# Antibody Fv design against 7-carboxy-7-deazaguanine synthase

Target, bacterial 7-carboxy-7-deazaguanine synthase (possibly one domain): MTEIKFILSSRPDYDWAKDVIEKYGLTGKIEVLMSAAFEALAPRDLAEWILADRLNVRVQLQLHKYIWSPDTRGV

Starting Fv, numbered sequentially along each chain: VH: EVQLVESGGGLVQPGGSLRLSCAASGFTFSDYAMNWVRQAPGKGLEWVGFIHLVSELETTEYSTSVKGRFTISRDNSKNTLYLQMNSLRAEDTAVYYCARSLRIFVLGFWGQGTLVTVSS VL: DIQMTQSPSSLSASVGDRVTITCRASSSIYAVHWYQQKPGKAPKLLIYDTSRLHSGVPSRFSGSGSGTDYTLTISSLQPEDFATYYCQQYSSGQITFGQGTKLEIK

Backbone model:
């Protein structure tokens, strides 16, 4: 495993992801990516949280969801 | 439809061990956080812990009341969630529910529960 | 850990009444989720993220609140609403529930 990606919908999700990064010591071992879940979290909000906390992760956008309508499910 | 069926409950003496299973169907099991929640007879709900797969990392969290004694695991090839309970105490007597997330930390779907009685 | 205290612990009300149940956190939290549990049954999710109704939940249920104080309201009580109600939150690695509010129909 060379990377781990968190798809985050809220501040509690972000706080949980920080706890996981710390618990498993991920920074410095593998690439840690974070992205805001489409229509649940604004990418700007996520980026601001990462900057404020000085968290060593990369922010990734889910561009295909902004270009294509996301699939609503298997129903 | 989402279905969750717990099994493995029963009577056990203090200090003993028991493993619970939760058979899941109707959804892609590996995509969702799975939780154990318990309810002592006549009492309220108490979260036990969860397990979630993030990329290839299986991560767990436990309530402080069970940490170090209970272990949550899953077998994604069998769509089964497990709870290994060690060093059982009388206060662990409860109905144990498995629950699938709607979103992480939101318990959208629940099984029927299995009773664990810890008594001499 | 954050403690969630529900009020009242129990109440009796008549069909058609407006019922409000409160949930107080020991410190500020982002949101609460509400569950209904009928005797002998597993809990069911009613409301998540404070005010969002789960699929299939009647519109007579609503939720509101922020910070430490949250409410569940049933605008016109129905016989099938006889149950125990729980609030729940997540913070700092822990999911916690309120102690429950038992709603009895007169």
């Amino acid at each position: 495993m060379t990377e781990i990606k968190f798809i985050l919908s809220s501040r509690p999700d972000y706080d949980w992801a920080k706890d996981v990064i710390e618990k498993y010591g991920l920074t410095g071992k593998i690439e840690v990516l974070m992205s805001a879940a489409f229509e649940a979290l604004a990418p700007r909000d996520l980026a601001e949280w990462i900057l404020a906390d000085r968290l060593n992760v990369r922010v990734q956008l889910q561009l295909h969801k902004y270009i294509w309508s996301p699939d609503t499910r298997g129903v | 439809e989402v279905q969750l069926v717990e099994s493995g409950g029963g009577l056990v003496q203090p200090g003993g061990s028991l493993r619970l299973s939760c058979a899941a169907s109707g959804f892609t099991f590996s995509d969702y956080a799975m939780n154990w929640v318990r309810q002592a007879p006549g009492k309220g709900l108490e979260w036990v812990g969860f397990i979630h797969l993030v990329s290839e990392l299986e991560t767990t969290e436990y309530s402080t009341s069970v940490k170090g004694r209970f272990t949550i695991s899953r077998d994604n090839s069998k769509n089964t969630l497990y709870l290994q309970m060690n060093s059982l105490r009388a206060e662990d007597t409860a109905v144990y529910y498995c629950a699938r997330s709607l979103r992480i930390f939101v318990l959208g779907f629940w099984g029927q529960g299995t009773l664990v009685t810890v008594s001499s | 850990d954050i403690q969630m205290t529900q009020s009242p612990s129990s109440l009796s009300a008549s069909v058609g009444d407006r019922v409000t149940i409160t949930c107080r956190a020991s410190s500020s939290i982002y949101a609460v989720h509400w569950y209904q549990q009928k005797p002998g049954k597993a809990p069911k999710l009613l409301i998540y993220d404070t005010s969002r109704l789960h699929s299939g939940v009647p519109s007579r249920f609503s939720g509101s609140g922020s910070g430490t104080d949250y409410t569940l309201t049933i605008s016109s009580l129905q016989p099938e609403d006889f149950a125990t109600y729980y609030c729940q939150q997540y913070s700092s690695g822990q999911i916690t529930f309120g102690q429950g509010t038992k709603l009895e129909i007169k």

All structures and effects on binding here are computed predictions, not measurements.

## Heavy-chain I104Y and light-chain Y30L

The predicted effect of I104Y (CDR-H3) with Y30L (CDR-L1) is strongly negative. In the starting design, I104 touches target W16, while Y30 lies against target R11 and P12. The variant has no reliable pose, so neither substitution can be singled out.

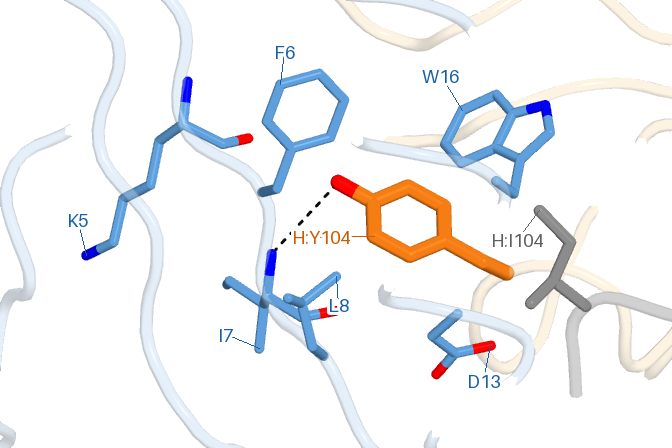
Heavy-chain I104Y near target D13 and W16, with the old side chain gray, the new one orange and target residues blue. Throughout, dashed lines are the polar contacts of just the one model drawn; the description keeps to bonds found in a majority of the models.

## Heavy-chain R103S

R103S, in CDR-H3, is disfavored by the calculation. Arginine only grazes target S10, serine grazes target S9 and D13, and the pose shifts. Such faint contacts do not explain the loss.

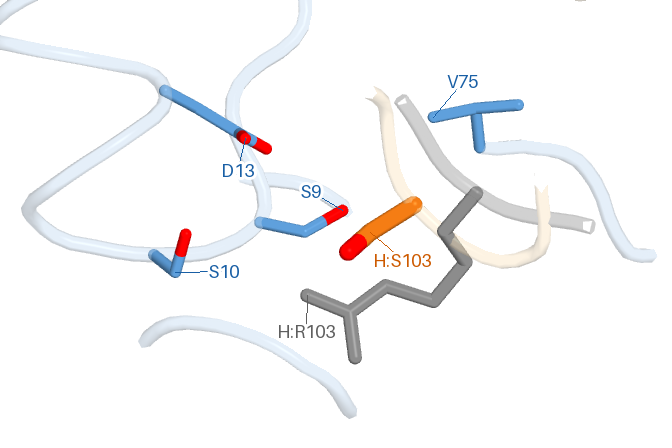
Heavy-chain R103S near target S9, S10 and D13.

## Heavy-chain S55T

S55T, in CDR-H2, comes out behind in the prediction. Both residues touch target I4 and hydrogen-bond to the backbone of target K5, leaving no evident cause.

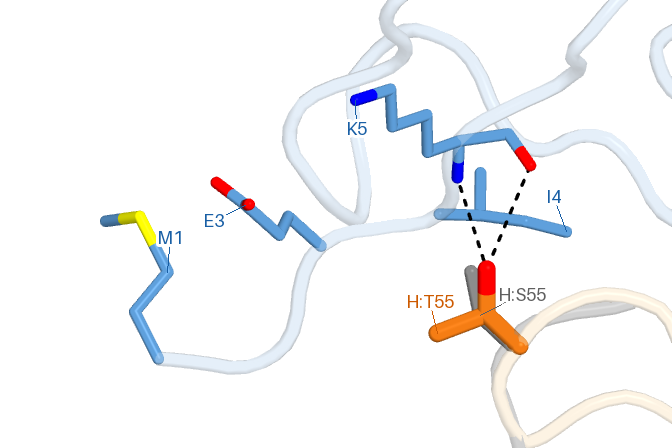
Heavy-chain S55T beside target I4 and K5.

## Heavy-chain L57N and F105W

Together, L57N (CDR-H2) and F105W (CDR-H3) are computed to be highly unfavorable, yielding no dependable pose. Leucine rests against target I4 and Y24, and phenylalanine against target W16. Either a polar amide at the first site or a larger ring at the second could be responsible.

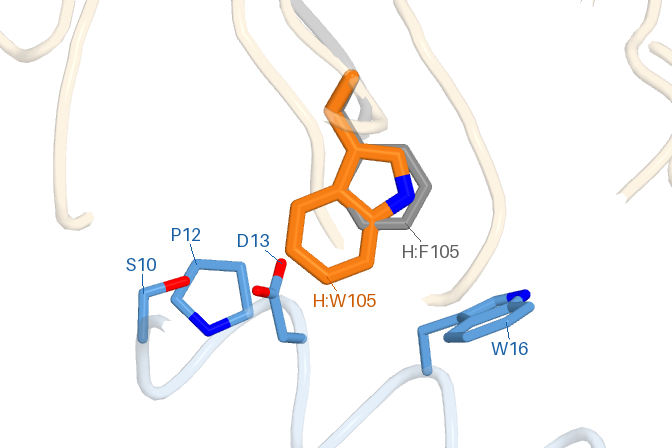
Heavy-chain F105W, overlaid on the earlier pose, near target P12 and W16.

## Heavy-chain S55T and R103E

The calculation disfavors S55T paired with R103E. Threonine retains serine's contacts and adds target M1, while glutamate loses arginine's faint touch on target S10. Since S55T also trails alone, the charge reversal need not be the cause.

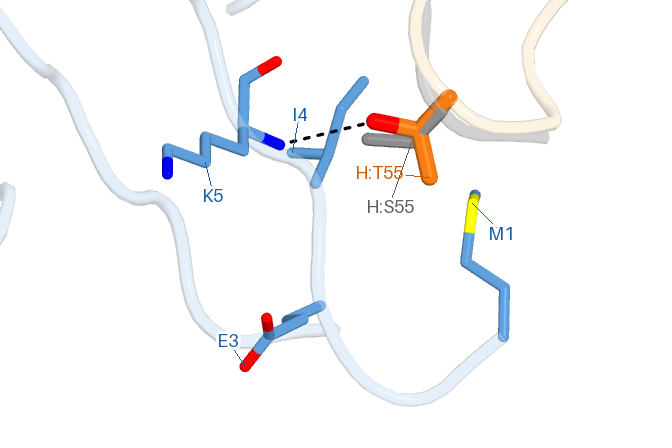
Heavy-chain S55T beside target M1, I4 and K5.

## Heavy-chain V54I and S55I

V54I with S55I falls far behind in the prediction, with no credible pose. In CDR-H2, V54 nestles against target I4, F6 and W16, next to the hydrogen-bonding S55. Crowding or the loss of serine's hydroxyl may account for this.

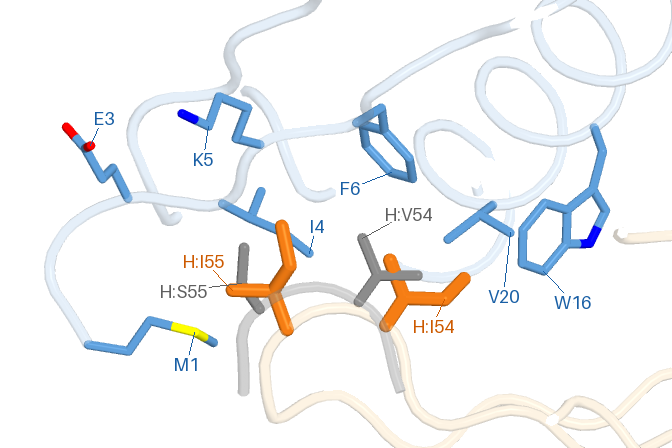
Heavy-chain V54I and S55I near target I4, K5, F6 and W16.

## Heavy-chain S55A

For S55A, the predicted effect is strongly negative, and the Fv cannot be placed reliably. Alanine lacks only serine's hydroxyl, which suggests that this group anchors the loop to the backbone of target K5.

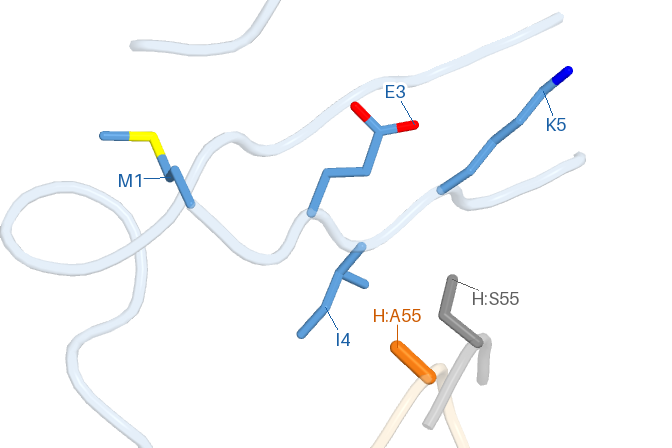
Heavy-chain S55A beside target I4 and K5.

## Heavy-chain T59V

T59V, in CDR-H2, is favored by the calculation and becomes the working design. Threonine touches only target Y24, whereas valine also reaches W16 and V20 on the same helix. Exchanging a hydroxyl for a methyl preserves the shape and probably suits this hydrophobic face better.

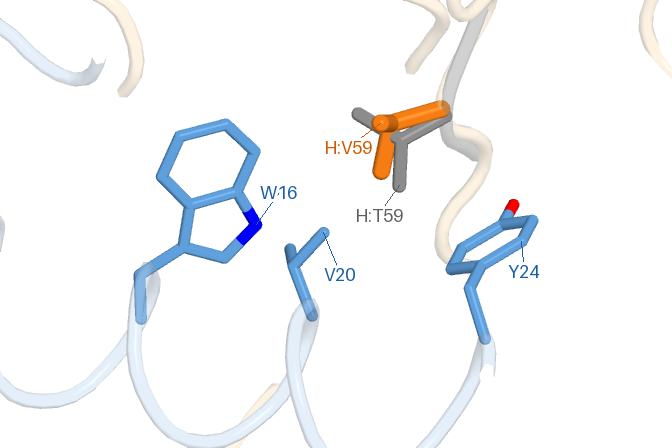
Heavy-chain T59V beside target W16, V20 and Y24.

## Heavy-chain V59L and light-chain Y90F

Combining V59L with Y90F (CDR-L3) is computed to be very unfavorable. Leucine keeps target V20 and Y24 but loses W16, while phenylalanine touches target P12 and W16 as tyrosine does.

The pose shifts: light-chain R52 meets target E39, but heavy-chain V54 leaves target F6 and W16, and heavy-chain S55 leaves target I4. The longer leucine may displace CDR-H2, though Y90F could contribute.

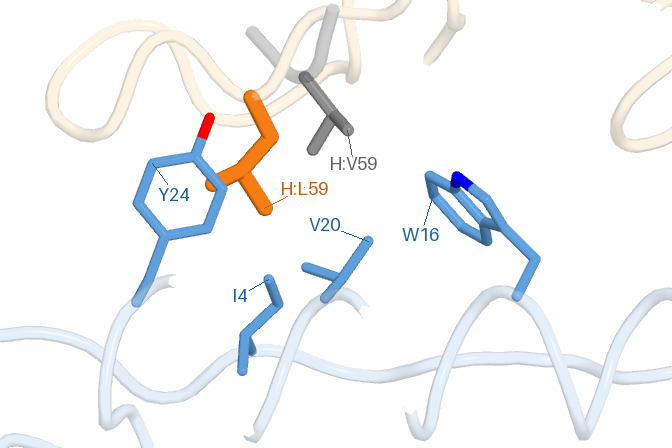
Heavy-chain V59L near target W16, V20 and Y24.

## Heavy-chain H52Y and S55T

H52Y with S55T, both in CDR-H2, comes out ahead in the prediction, and both join the working design. Tyrosine takes over histidine's contact with target W16. Threonine keeps target I4 and the K5 backbone hydrogen bond, and adds target M1.

The earlier S55T results hint that the larger aromatic ring helps, but H52Y is never tested alone and V59 is now present.

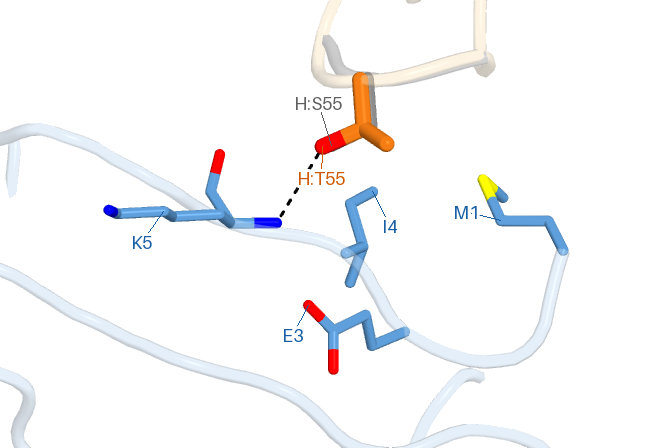
Heavy-chain S55T beside target M1, I4 and K5.

## Heavy-chain L57V

L57V is heavily disfavored by the calculation. Valine still touches target I4 and Y24, although heavy-chain F105 loses a contact with target P12. The shorter side chain may fill the space less well, but the contacts hardly explain so large a drop.

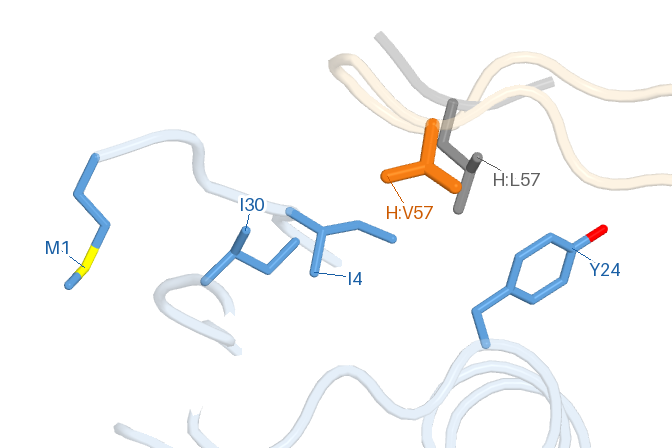
Heavy-chain L57V near target I4 and Y24.

## Heavy-chain F50N and T55F

The predicted effect of F50N plus T55F is sharply negative, and no trustworthy pose emerges. These CDR-H2 substitutions remove an aromatic partner of target W16 and the hydroxyl beside target K5. The outcome echoes S55A, but their shares cannot be separated.

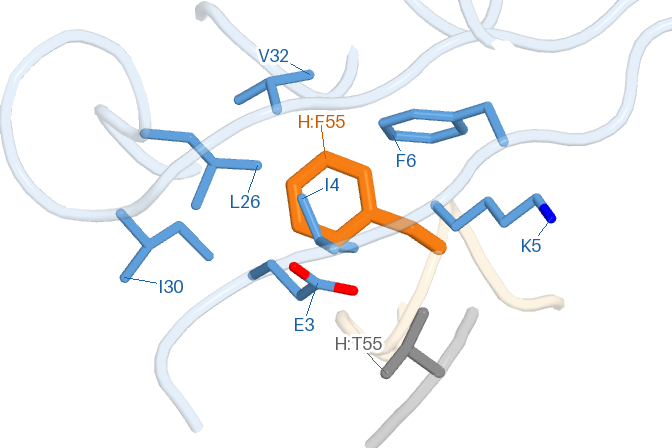
Heavy-chain T55F, overlaid on the earlier pose, near target I4, K5 and F6.

## Heavy-chain R103S and light-chain A31I

R103S with A31I (CDR-L1) is computed to be favorable, and the working design takes both. Serine, like arginine here, merely brushes target S9. Isoleucine reaches target P12, where alanine has no stable contact.

Heavy-chain I104 gains target D13, and light-chain R52 hydrogen-bonds to the target E39 backbone. Heavy-chain V59, T60 and F105 lose target Y24, K23 and P12, respectively. Added nonpolar contact with the proline is a plausible benefit, although A31I is not isolated.

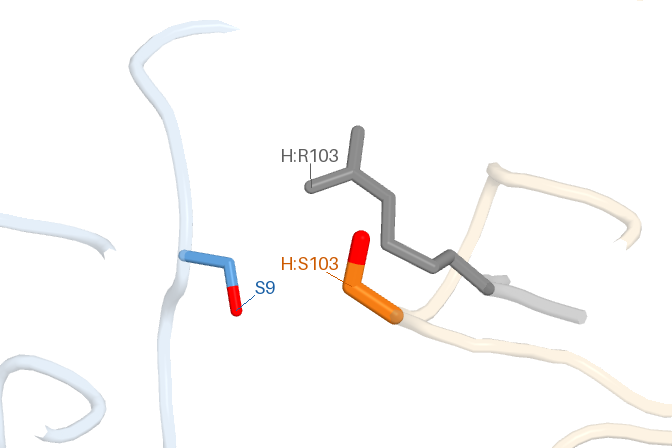
Heavy-chain R103S near target S9.

## Heavy-chain I104L and light-chain Y90W

I104L with Y90W comes out behind in the prediction. Leucine keeps target D13 and W16, and tryptophan adds target P12 and D15 to tyrosine's W16 contact. The three heavy-chain contacts lost in the previous trial return, while light-chain R52 loses its hydrogen bond. A broader interface is not necessarily a better one.

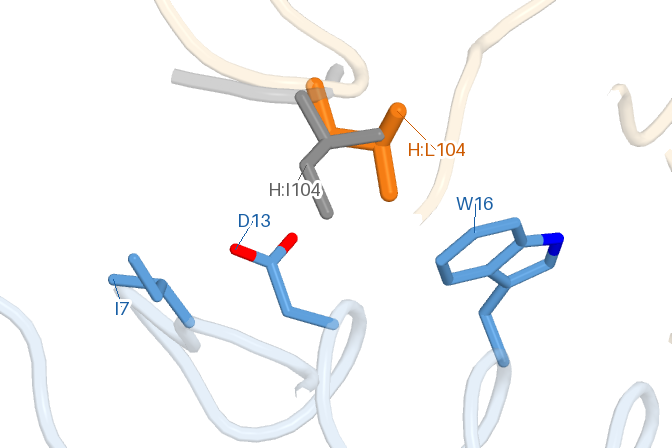
Heavy-chain I104L beside target D13 and W16.

## Heavy-chain F50I and V54W

The calculation strongly disfavors F50I with V54W. Both positions lose target W16, although tryptophan retains target I4 and F6. The pose shifts, heavy-chain T55 and E56 leave target M1, and heavy-chain E61 loses a hydrogen bond to target W16. Disruption around W16 is the likely cost.

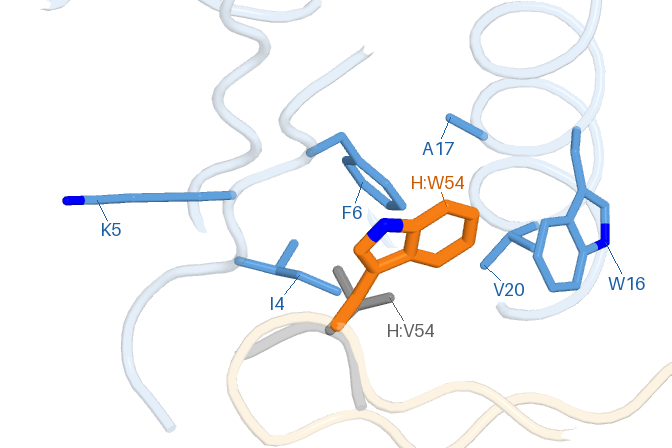
Heavy-chain V54W near target I4, F6 and W16.

## What the predictions favor against this target

The best design carries heavy-chain H52Y, S55T, T59V and R103S with light-chain A31I. It comes out far ahead of the start, with a confidently predicted interface.

Final sequence: VH: EVQLVESGGGLVQPGGSLRLSCAASGFTFSDYAMNWVRQAPGKGLEWVGFIYLVTELEVTEYSTSVKGRFTISRDNSKNTLYLQMNSLRAEDTAVYYCARSLSIFVLGFWGQGTLVTVSS VL: DIQMTQSPSSLSASVGDRVTITCRASSSIYIVHWYQQKPGKAPKLLIYDTSRLHSGVPSRFSGSGSGTDYTLTISSLQPEDFATYYCQQYSSGQITFGQGTKLEIK

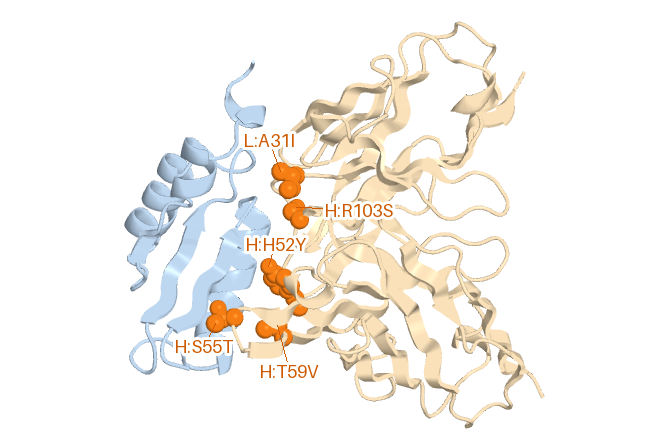
The final complex, with the target pale blue, the binder pale orange and substituted side chains as orange spheres.

The predictions favor surrounding target W16 with aromatic and aliphatic side chains: heavy-chain F50, Y52, V54, V59, I104 and F105, plus light-chain Y90. Framework heavy-chain E61 adds a hydrogen bond. Light-chain Y30 and I31 cover target P12.

The clearest single-position preferences lie in heavy-chain CDR-H2. Position 55 calls for a small hydroxyl-bearing residue beside the target K5 backbone, position 57 for leucine over valine against target I4 and Y24, and position 59 for valine over threonine.

Avoid removing the hydroxyl at heavy-chain 55 or shortening heavy-chain L57. Replacing heavy-chain F50, or enlarging heavy-chain V54, V59, I104 or F105 or light-chain Y90, also looks unfavorable, though that evidence comes only from paired substitutions.